The target is an initiator Rep protein domain-containing protein from Bacteroides, possibly just one domain of it. Its binding site is mostly helical, with hydrophobic side chains set among charged ones. The binder is a 66-residue minibinder with four helices.

Target sequence: MVTTTIYVKPYLAAYMYVRYQNSVVTEFNAIRLKSIENLYHVIKNLTAKRPRNVSWRETGNLTLIIPAPRYGKDPETYNYLGHDSIIIIEEEIETMLKTELHSMMLKNKFRNGIMYKKSLLSFMDKYHIDDKHEDALMKAFQRWRKKIEEEGKKRMNENMVTQR

Starting binder: MSAEEFFDFLRSLGLTEEEIEAIRKQAERGEDLEEAGFNYLRIKVSRSLRGPLSPEDQRFIDSLNQ

This is the structural model for those sequences.
């Protein structure tokens, strides 16, 4: 079992450890991802051989078990994540967080009449997300809703104009 | 809650009648209507958020299934 430790935004590390709490190997505080997860494949494709002049990263806030596919990269050899790779992983984690959050907000609104803000606060409490992120997360949801509404209107207008 | 109330909710989010019909057909195959609809929404959210990736990063992600 090969692990790597990286530094990501603290609220994303918090999200990951709650989201995967049943998949943490406690000896290493390391998250084991399953191959059905998109993040598993993102990490698998980003792992590389450590460059000869680069020291091992000893510190971080998120420890991951490196994918060990039956065919492909050997994690004993391909276990290094560079700066640009960590950015890509961080972006995927943020997408995972927002997908779960927006889906929960919509479901709670429809099923129980729960205000979007209340669902956001409950989500932040569940994942130990610092309350300073509330405004940015609410704005991200509102931008997503506006984007989807505008895309739907564009498709309707295009169909009316083309008549084909 | 009725099926019509659920479809009106989906329309309020901007889903097209084509998307609503796809969800209806999924439910007709024996799936719960709300389960099918919210799974579609989850997928729609996921795809929408991944859209901002650079073309190079998008090609990398797309290659994950090769």

Every structure and effect on binding described here comes from computation, not experiment. Each round alters the template, meaning the best design so far, and is judged against it. All changed residues belong to the binder.

## Round 1: position 9

Phenylalanine 9, which rests against target Leu106 and Phe110 from helix 1, changes to valine. For predicted binding, this is detrimental. Val9 reaches only Phe110, and binder Phe6 and Glu34 lose their hold on that ring, suggesting that the larger side chain supports a whole hydrophobic cluster.

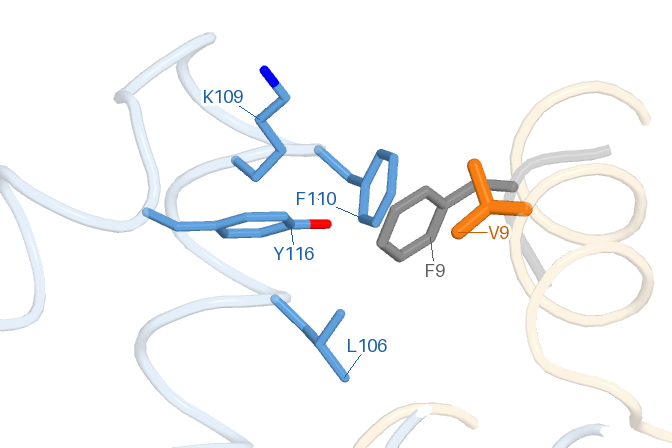
Phenylalanine 9 to valine near target Leu106 and Phe110, with the old side chain gray, the new one orange and target residues blue. Throughout, dashed lines are the polar contacts of just the one model drawn; the text counts only contacts that most of the models share.

## Round 2: positions 14 and 51

Two loop residues change, glycine 14 to alanine and glycine 51 to serine. The first grazes target Ile148, Glu149 and Gly152; the second has no stable partner. Predicted binding gets better, and this becomes the template. Ala14 packs against target Ile148 and forms a backbone hydrogen bond with Arg155, while Ser51 stays free. Either replacement may also stiffen its loop, so they share the credit.

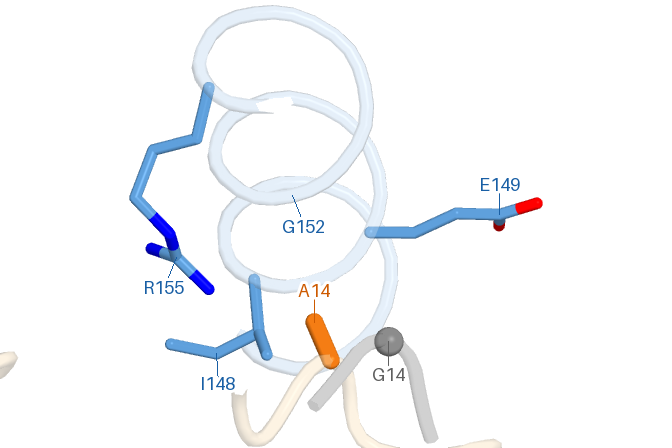
Glycine 14 to alanine beside target Ile148 and Arg155.

## Round 3: positions 45, 49 and 54

This round takes valine 45 to tryptophan, leucine 49 to serine and serine 54 to tryptophan. On helix 3, Val45 contacts target Thr99, His102 and Trp144, and Leu49 meets target Thr95 and Lys98; loop residue Ser54 skims target Ile36 and Asn38. The modelled complex shows greatly impaired binding. Trp45 reaches target Leu106, but Ser49 gives up Lys98 and binder Ser48 loses its hydrogen bonds, possibly through crowding.

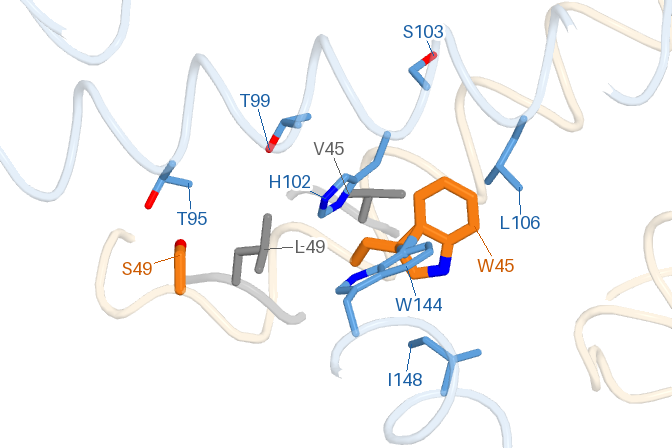
Valine 45 to tryptophan and leucine 49 to serine near target Thr95, Leu106 and Trp144.

## Round 4: positions 38, 46 and 53

The changes are phenylalanine 38 to leucine, serine 46 to alanine and leucine 53 to valine. Phe38, on helix 3, lies against target Lys107 and Phe110; the others hardly reach the target. Predicted engagement wanes sharply. Leu38 keeps both partners and adds target Arg111, whose salt bridge to binder Glu34 disappears. The aromatic ring may matter, but it is not tested alone.

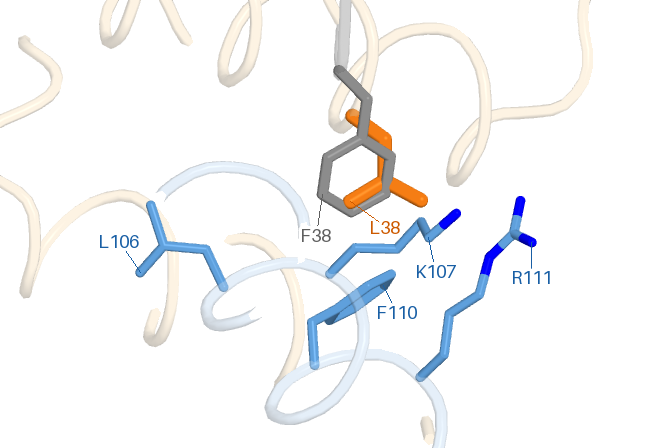
Phenylalanine 38 to leucine beside target Lys107, Phe110 and Arg111.

## Round 5: positions 38, 41 and 54

Phenylalanine 38 changes to tyrosine, leucine 41 to lysine and serine 54 to aspartate. Leu41, one turn from Phe38, sits against target Leu106. The computed verdict is a severely impaired binder. No reliable pose emerges, so burial of the lysine's charge is only a plausible cause.

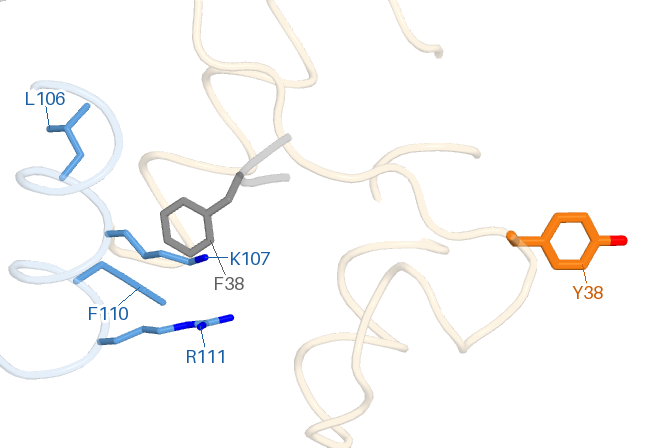
Phenylalanine 38 to tyrosine, overlaid on the template's pose, near target Lys107 and Phe110.

## Round 6: positions 44 and 49

Helix 3 takes two changes, lysine 44 to aspartate and leucine 49 to methionine. Lys44 lies near the like-charged target Arg155, and Leu49 touches target Thr95 and Lys98. The pair badly hurts predicted binding. Met49 keeps those contacts, and Asp44 hydrogen-bonds to target Trp144, but binder Ser48 loses its own bond there. Asp44 also approaches target Glu151, apparently trading one repulsion for another.

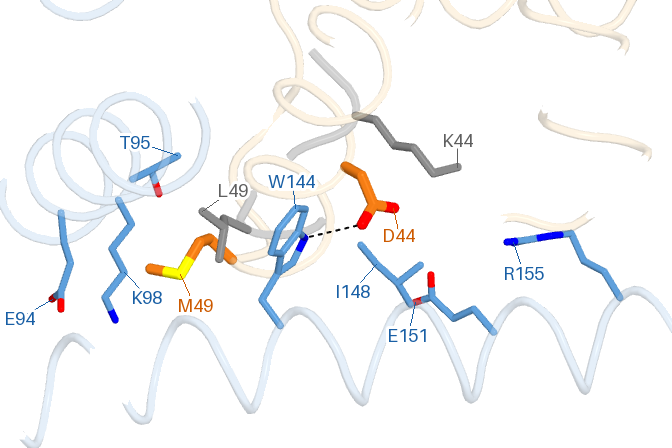
Lysine 44 to aspartate and leucine 49 to methionine among target Lys98, Trp144, Glu151 and Arg155.

## Round 7: position 50

Arginine 50, a loop residue with no lasting contact in this template, changes to glutamate. For binding, the reversal is predicted to be detrimental. Glu50 only brushes target Lys147, and binder Ser51 gains a hydrogen bond to target Glu92. These contacts explain little, though an acid may be unwelcome near Glu92.

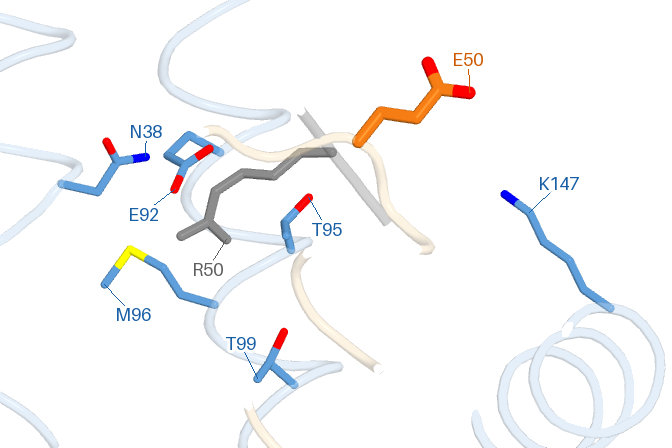
Arginine 50 to glutamate with target Glu92 and Lys147.

## Round 8: position 41

Leucine 41, the neighbor of target Leu106, changes to tyrosine. Here, modelled binding gets much worse. The variant cannot be placed with confidence; the space probably suits a leucine but not a long, polar-tipped ring.

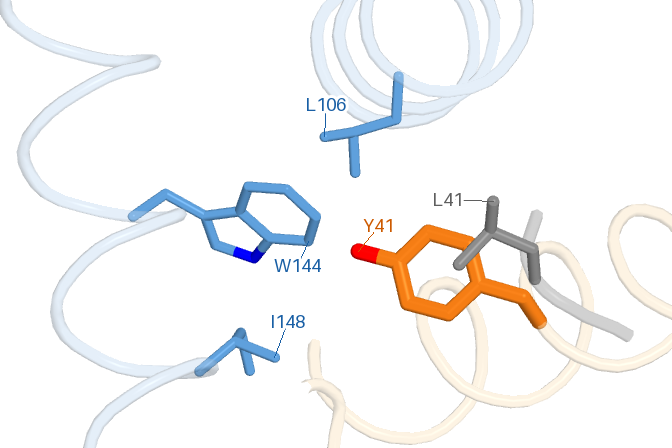
Leucine 41 to tyrosine near target Leu106, Trp144 and Ile148.

## Round 9: positions 1, 14 and 48

Methionine 1 changes to leucine, alanine 14 to tryptophan and serine 48 to glutamine. On the target, the first touches Phe110, the second Ile148 and Arg155, and the third hydrogen-bonds to Trp144 and Lys147. The complex shows essentially unchanged predicted binding. Leu1 keeps its partner, Trp14 extends to target Lys153 and Met156, and Gln48 bonds to target Glu151. These gains may simply offset the lost hydrogen bonds.

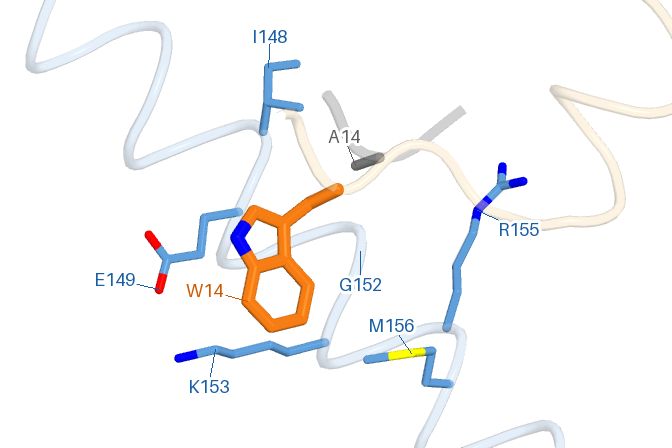
Alanine 14 to tryptophan beside target Ile148, Glu149, Lys153 and Met156.

## Round 10: position 13

Leucine 13, on helix 1 against target Leu106, changes to tyrosine. Computed engagement intensifies greatly, and the variant becomes the template. The pose shifts as Tyr13 keeps Leu106, adds target Arg145, Ile148 and Glu149, and hydrogen-bonds to Glu149. Tyrosine seems suited to bridging these patches, its ring covering nonpolar surface while its hydroxyl can pair with the acid.

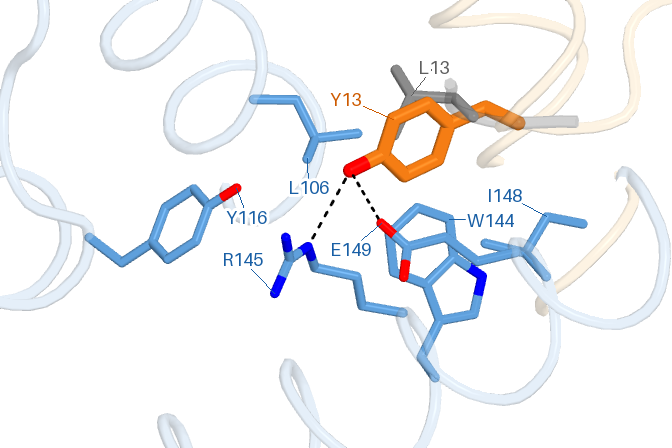
Leucine 13 to tyrosine among target Leu106, Arg145, Ile148 and Glu149.

## Round 11: positions 8, 36 and 50

The changes are aspartate 8 to asparagine, alanine 36 to valine and arginine 50 to glycine. Only Arg50 engages the target, now through a salt bridge to Glu92 and packing against Thr95. The predicted verdict is a roughly equivalent binder. Gly50 loses both, but binder Ser51 and the Pro52 backbone hydrogen-bond to target Glu92 and Asn38 respectively, perhaps compensating.

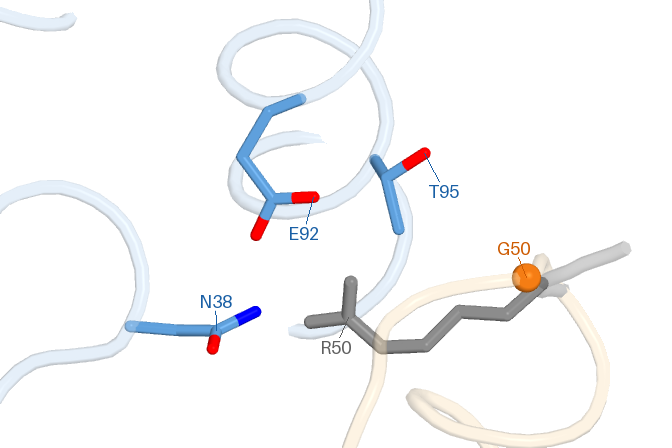
Arginine 50 to glycine near target Asn38, Glu92 and Thr95.

## Round 12: positions 36 and 64

Alanine 36 to valine is paired with leucine 64 to alanine. In this pose Leu64, on helix 4, contacts target Leu46 and Lys73. The pair is about neutral for modelled binding. Neither new residue holds the target, and binder Phe60 and Asn65 also shed contacts, so this end of the binder appears dispensable to the interface.

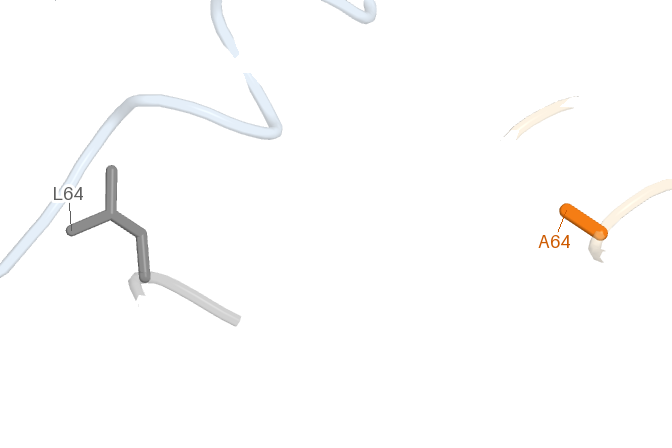
Leucine 64 to alanine, with the old binder overlaid on the new pose and no target residue close enough to draw.

## Round 13: positions 9 and 45

Phenylalanine 9 changes to valine and valine 45 to leucine. Phe9 now touches target Phe110, and Val45 sits against target Thr99 and Trp144. For predicted binding, the combination is strongly detrimental. Leu45 adds target His102 and Ser103, yet binder Tyr13 loses its hydrogen bond. Leucine may wedge the surfaces apart, although Val9 is already unfavorable alone in round 1.

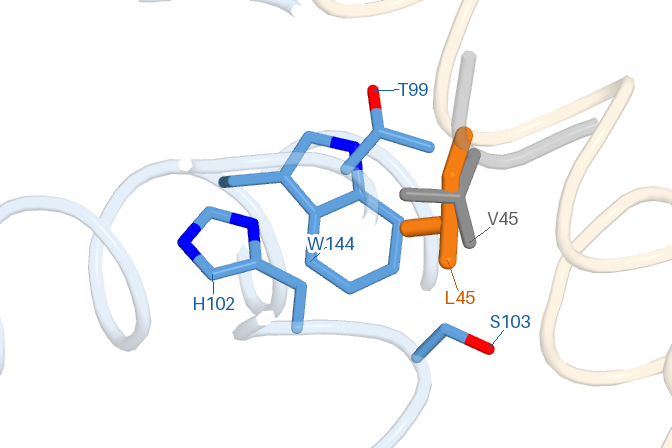
Valine 45 to leucine among target Thr99, His102, Ser103 and Trp144.

## Round 14: positions 16 and 34

This round takes threonine 16 to aspartate and glutamate 34 to tyrosine. Thr16 grazes target Arg155 from a loop, while Glu34 on helix 3 forms a salt bridge with target Arg111. Expected binding stays about where it was. Asp16 remains marginal, and Tyr34 lies against target Phe110 and Arg111, seemingly an even exchange of charge pairing for packing.

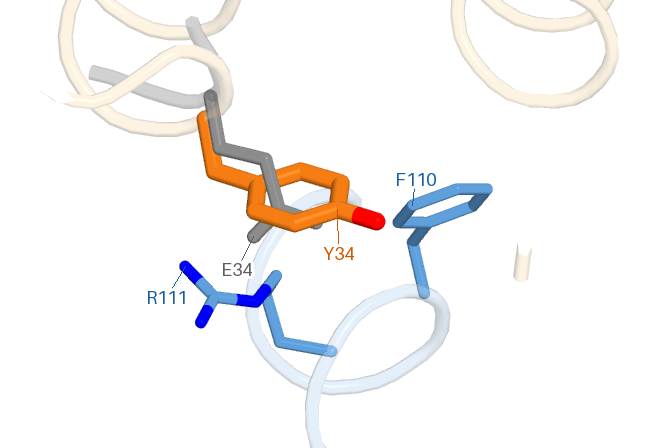
Glutamate 34 to tyrosine beside target Phe110 and Arg111.

## Round 15: positions 13 and 38

Tyrosine 13 changes to isoleucine and phenylalanine 38 to tyrosine. Tyr13 links target Leu106 with the Glu149 patch, and Phe38 covers target Lys107, Phe110 and Arg111. The modelled complex shows heavily impaired binding. Of these partners, Ile13 retains only Leu106 and Tyr38 only Lys107, so both changes probably contribute.

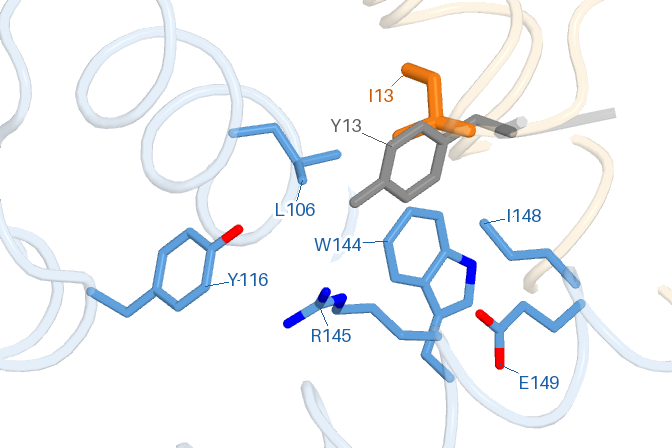
Tyrosine 13 to isoleucine near target Leu106, Arg145, Ile148 and Glu149.

## Round 16: position 49

Leucine 49, now against target Lys98, Thr99 and Trp144, changes to phenylalanine. Predicted engagement wanes. The ring exchanges target Thr99 for Thr95 and His102. The contacts do not explain the decline, though branched leucine may fit the surface better than a flat ring.

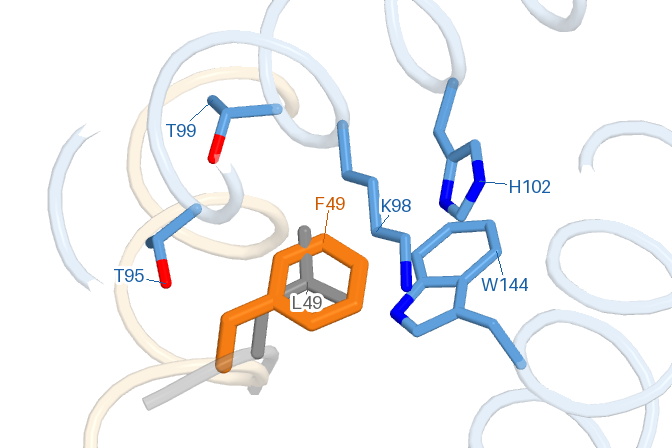
Leucine 49 to phenylalanine among target Thr95, Lys98, His102 and Trp144.

## Round 17: positions 8, 50 and 64

Aspartate 8 to asparagine, arginine 50 to glycine and leucine 64 to alanine come together. Asp8 has no steady partner, Arg50 holds target Glu92 and Thr95, and Leu64 meets target Leu46 and Lys73. The computed verdict is an improved binder, which becomes the template. None of the new residues engages the target, but binder Ser51, Pro52 and Pro55 gain target Glu92, Asn38 and Ile36 respectively. Glycine may let the loop settle. However, the same changes are neutral in rounds 11 and 12, both with Val36, so the source of the gain is unresolved.

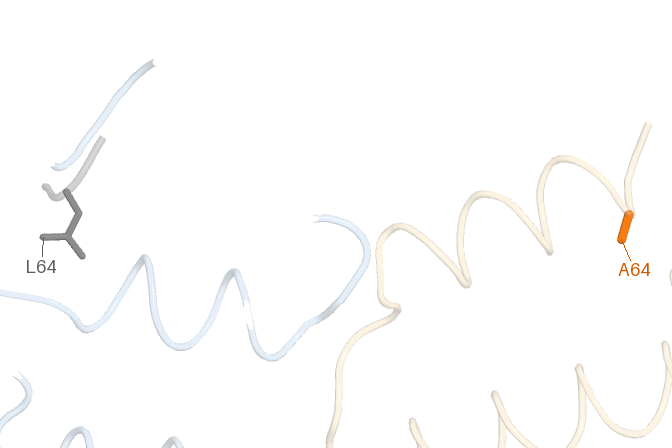
Leucine 64 to alanine, with the previous binder placed on the new pose and no target residue within drawing range.

## Round 18: positions 13, 14 and 41

Tyrosine 13 changes to methionine, alanine 14 to valine and leucine 41 to glutamate. Together, the original residues cover the surface around target Leu106 and Ile148. The trio severely hurts predicted binding. There is no trustworthy pose to inspect, but losing the ring and placing a charge against hydrophobic surface are both likely costs.

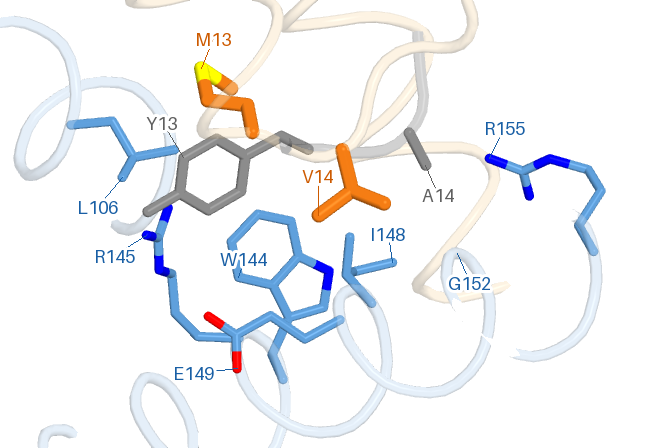
Tyrosine 13 to methionine and alanine 14 to valine near target Leu106, Ile148, Glu149 and Arg155.

## Round 19: positions 45 and 51

Valine 45 changes to phenylalanine and serine 51 to methionine. Val45 touches target Thr99 and Trp144, while Ser51 hydrogen-bonds to target Glu92. For modelled binding, this is highly detrimental. Met51 packs against Glu92 without the bond. Phe45 leaves Thr99 and reaches target Leu106, which binder Leu41 no longer touches, again suggesting crowding.

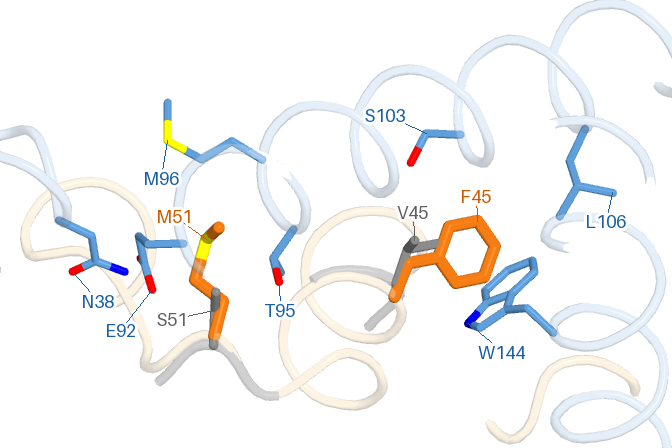
Valine 45 to phenylalanine and serine 51 to methionine with target Glu92, Leu106 and Trp144.

## What the target wants

The best design is the round 17 template, predicted to bind far better than the start. It carries Ala14 and Ser51 from round 2, Tyr13 from round 10, and Asn8, Gly50 and Ala64 from round 17.

Final binder: MSAEEFFNFLRSYALTEEEIEAIRKQAERGEDLEEAGFNYLRIKVSRSLGSPLSPEDQRFIDSANQ

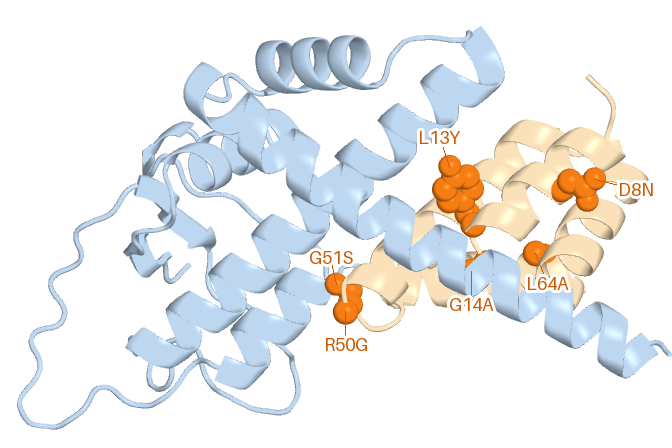
The whole final complex, with the target pale blue, the binder pale orange and side chains that differ from the start as orange spheres.

The predictions favor an interface carried by binder helices 1 and 3. The clearest preference is tyrosine at 13, spanning target Leu106 and Ile148 and hydrogen-bonding to Glu149. Phenylalanines at 9 and 38 suit the patch around target Phe110. Along helix 3, modest aliphatic side chains fare best: leucine at 41 against target Leu106, and valine at 45 and leucine at 49 against target Trp144. In the loops, the favored design uses small residues, with alanine at 14, glycine at 50 and a serine at 51 that bonds to target Glu92.

The predictions disfavor valine at 9, aromatic rings at 41 or 49, and glutamate at 50. On the evidence of combined changes only, they also discourage charge at 41, aspartate at 44, anything larger than valine at 45, and replacing Phe38. Binder positions 1, 16, 34, 36 and 64 appear more tolerant. At the center of this site, a side chain that fits seems to count for more than one that touches more residues.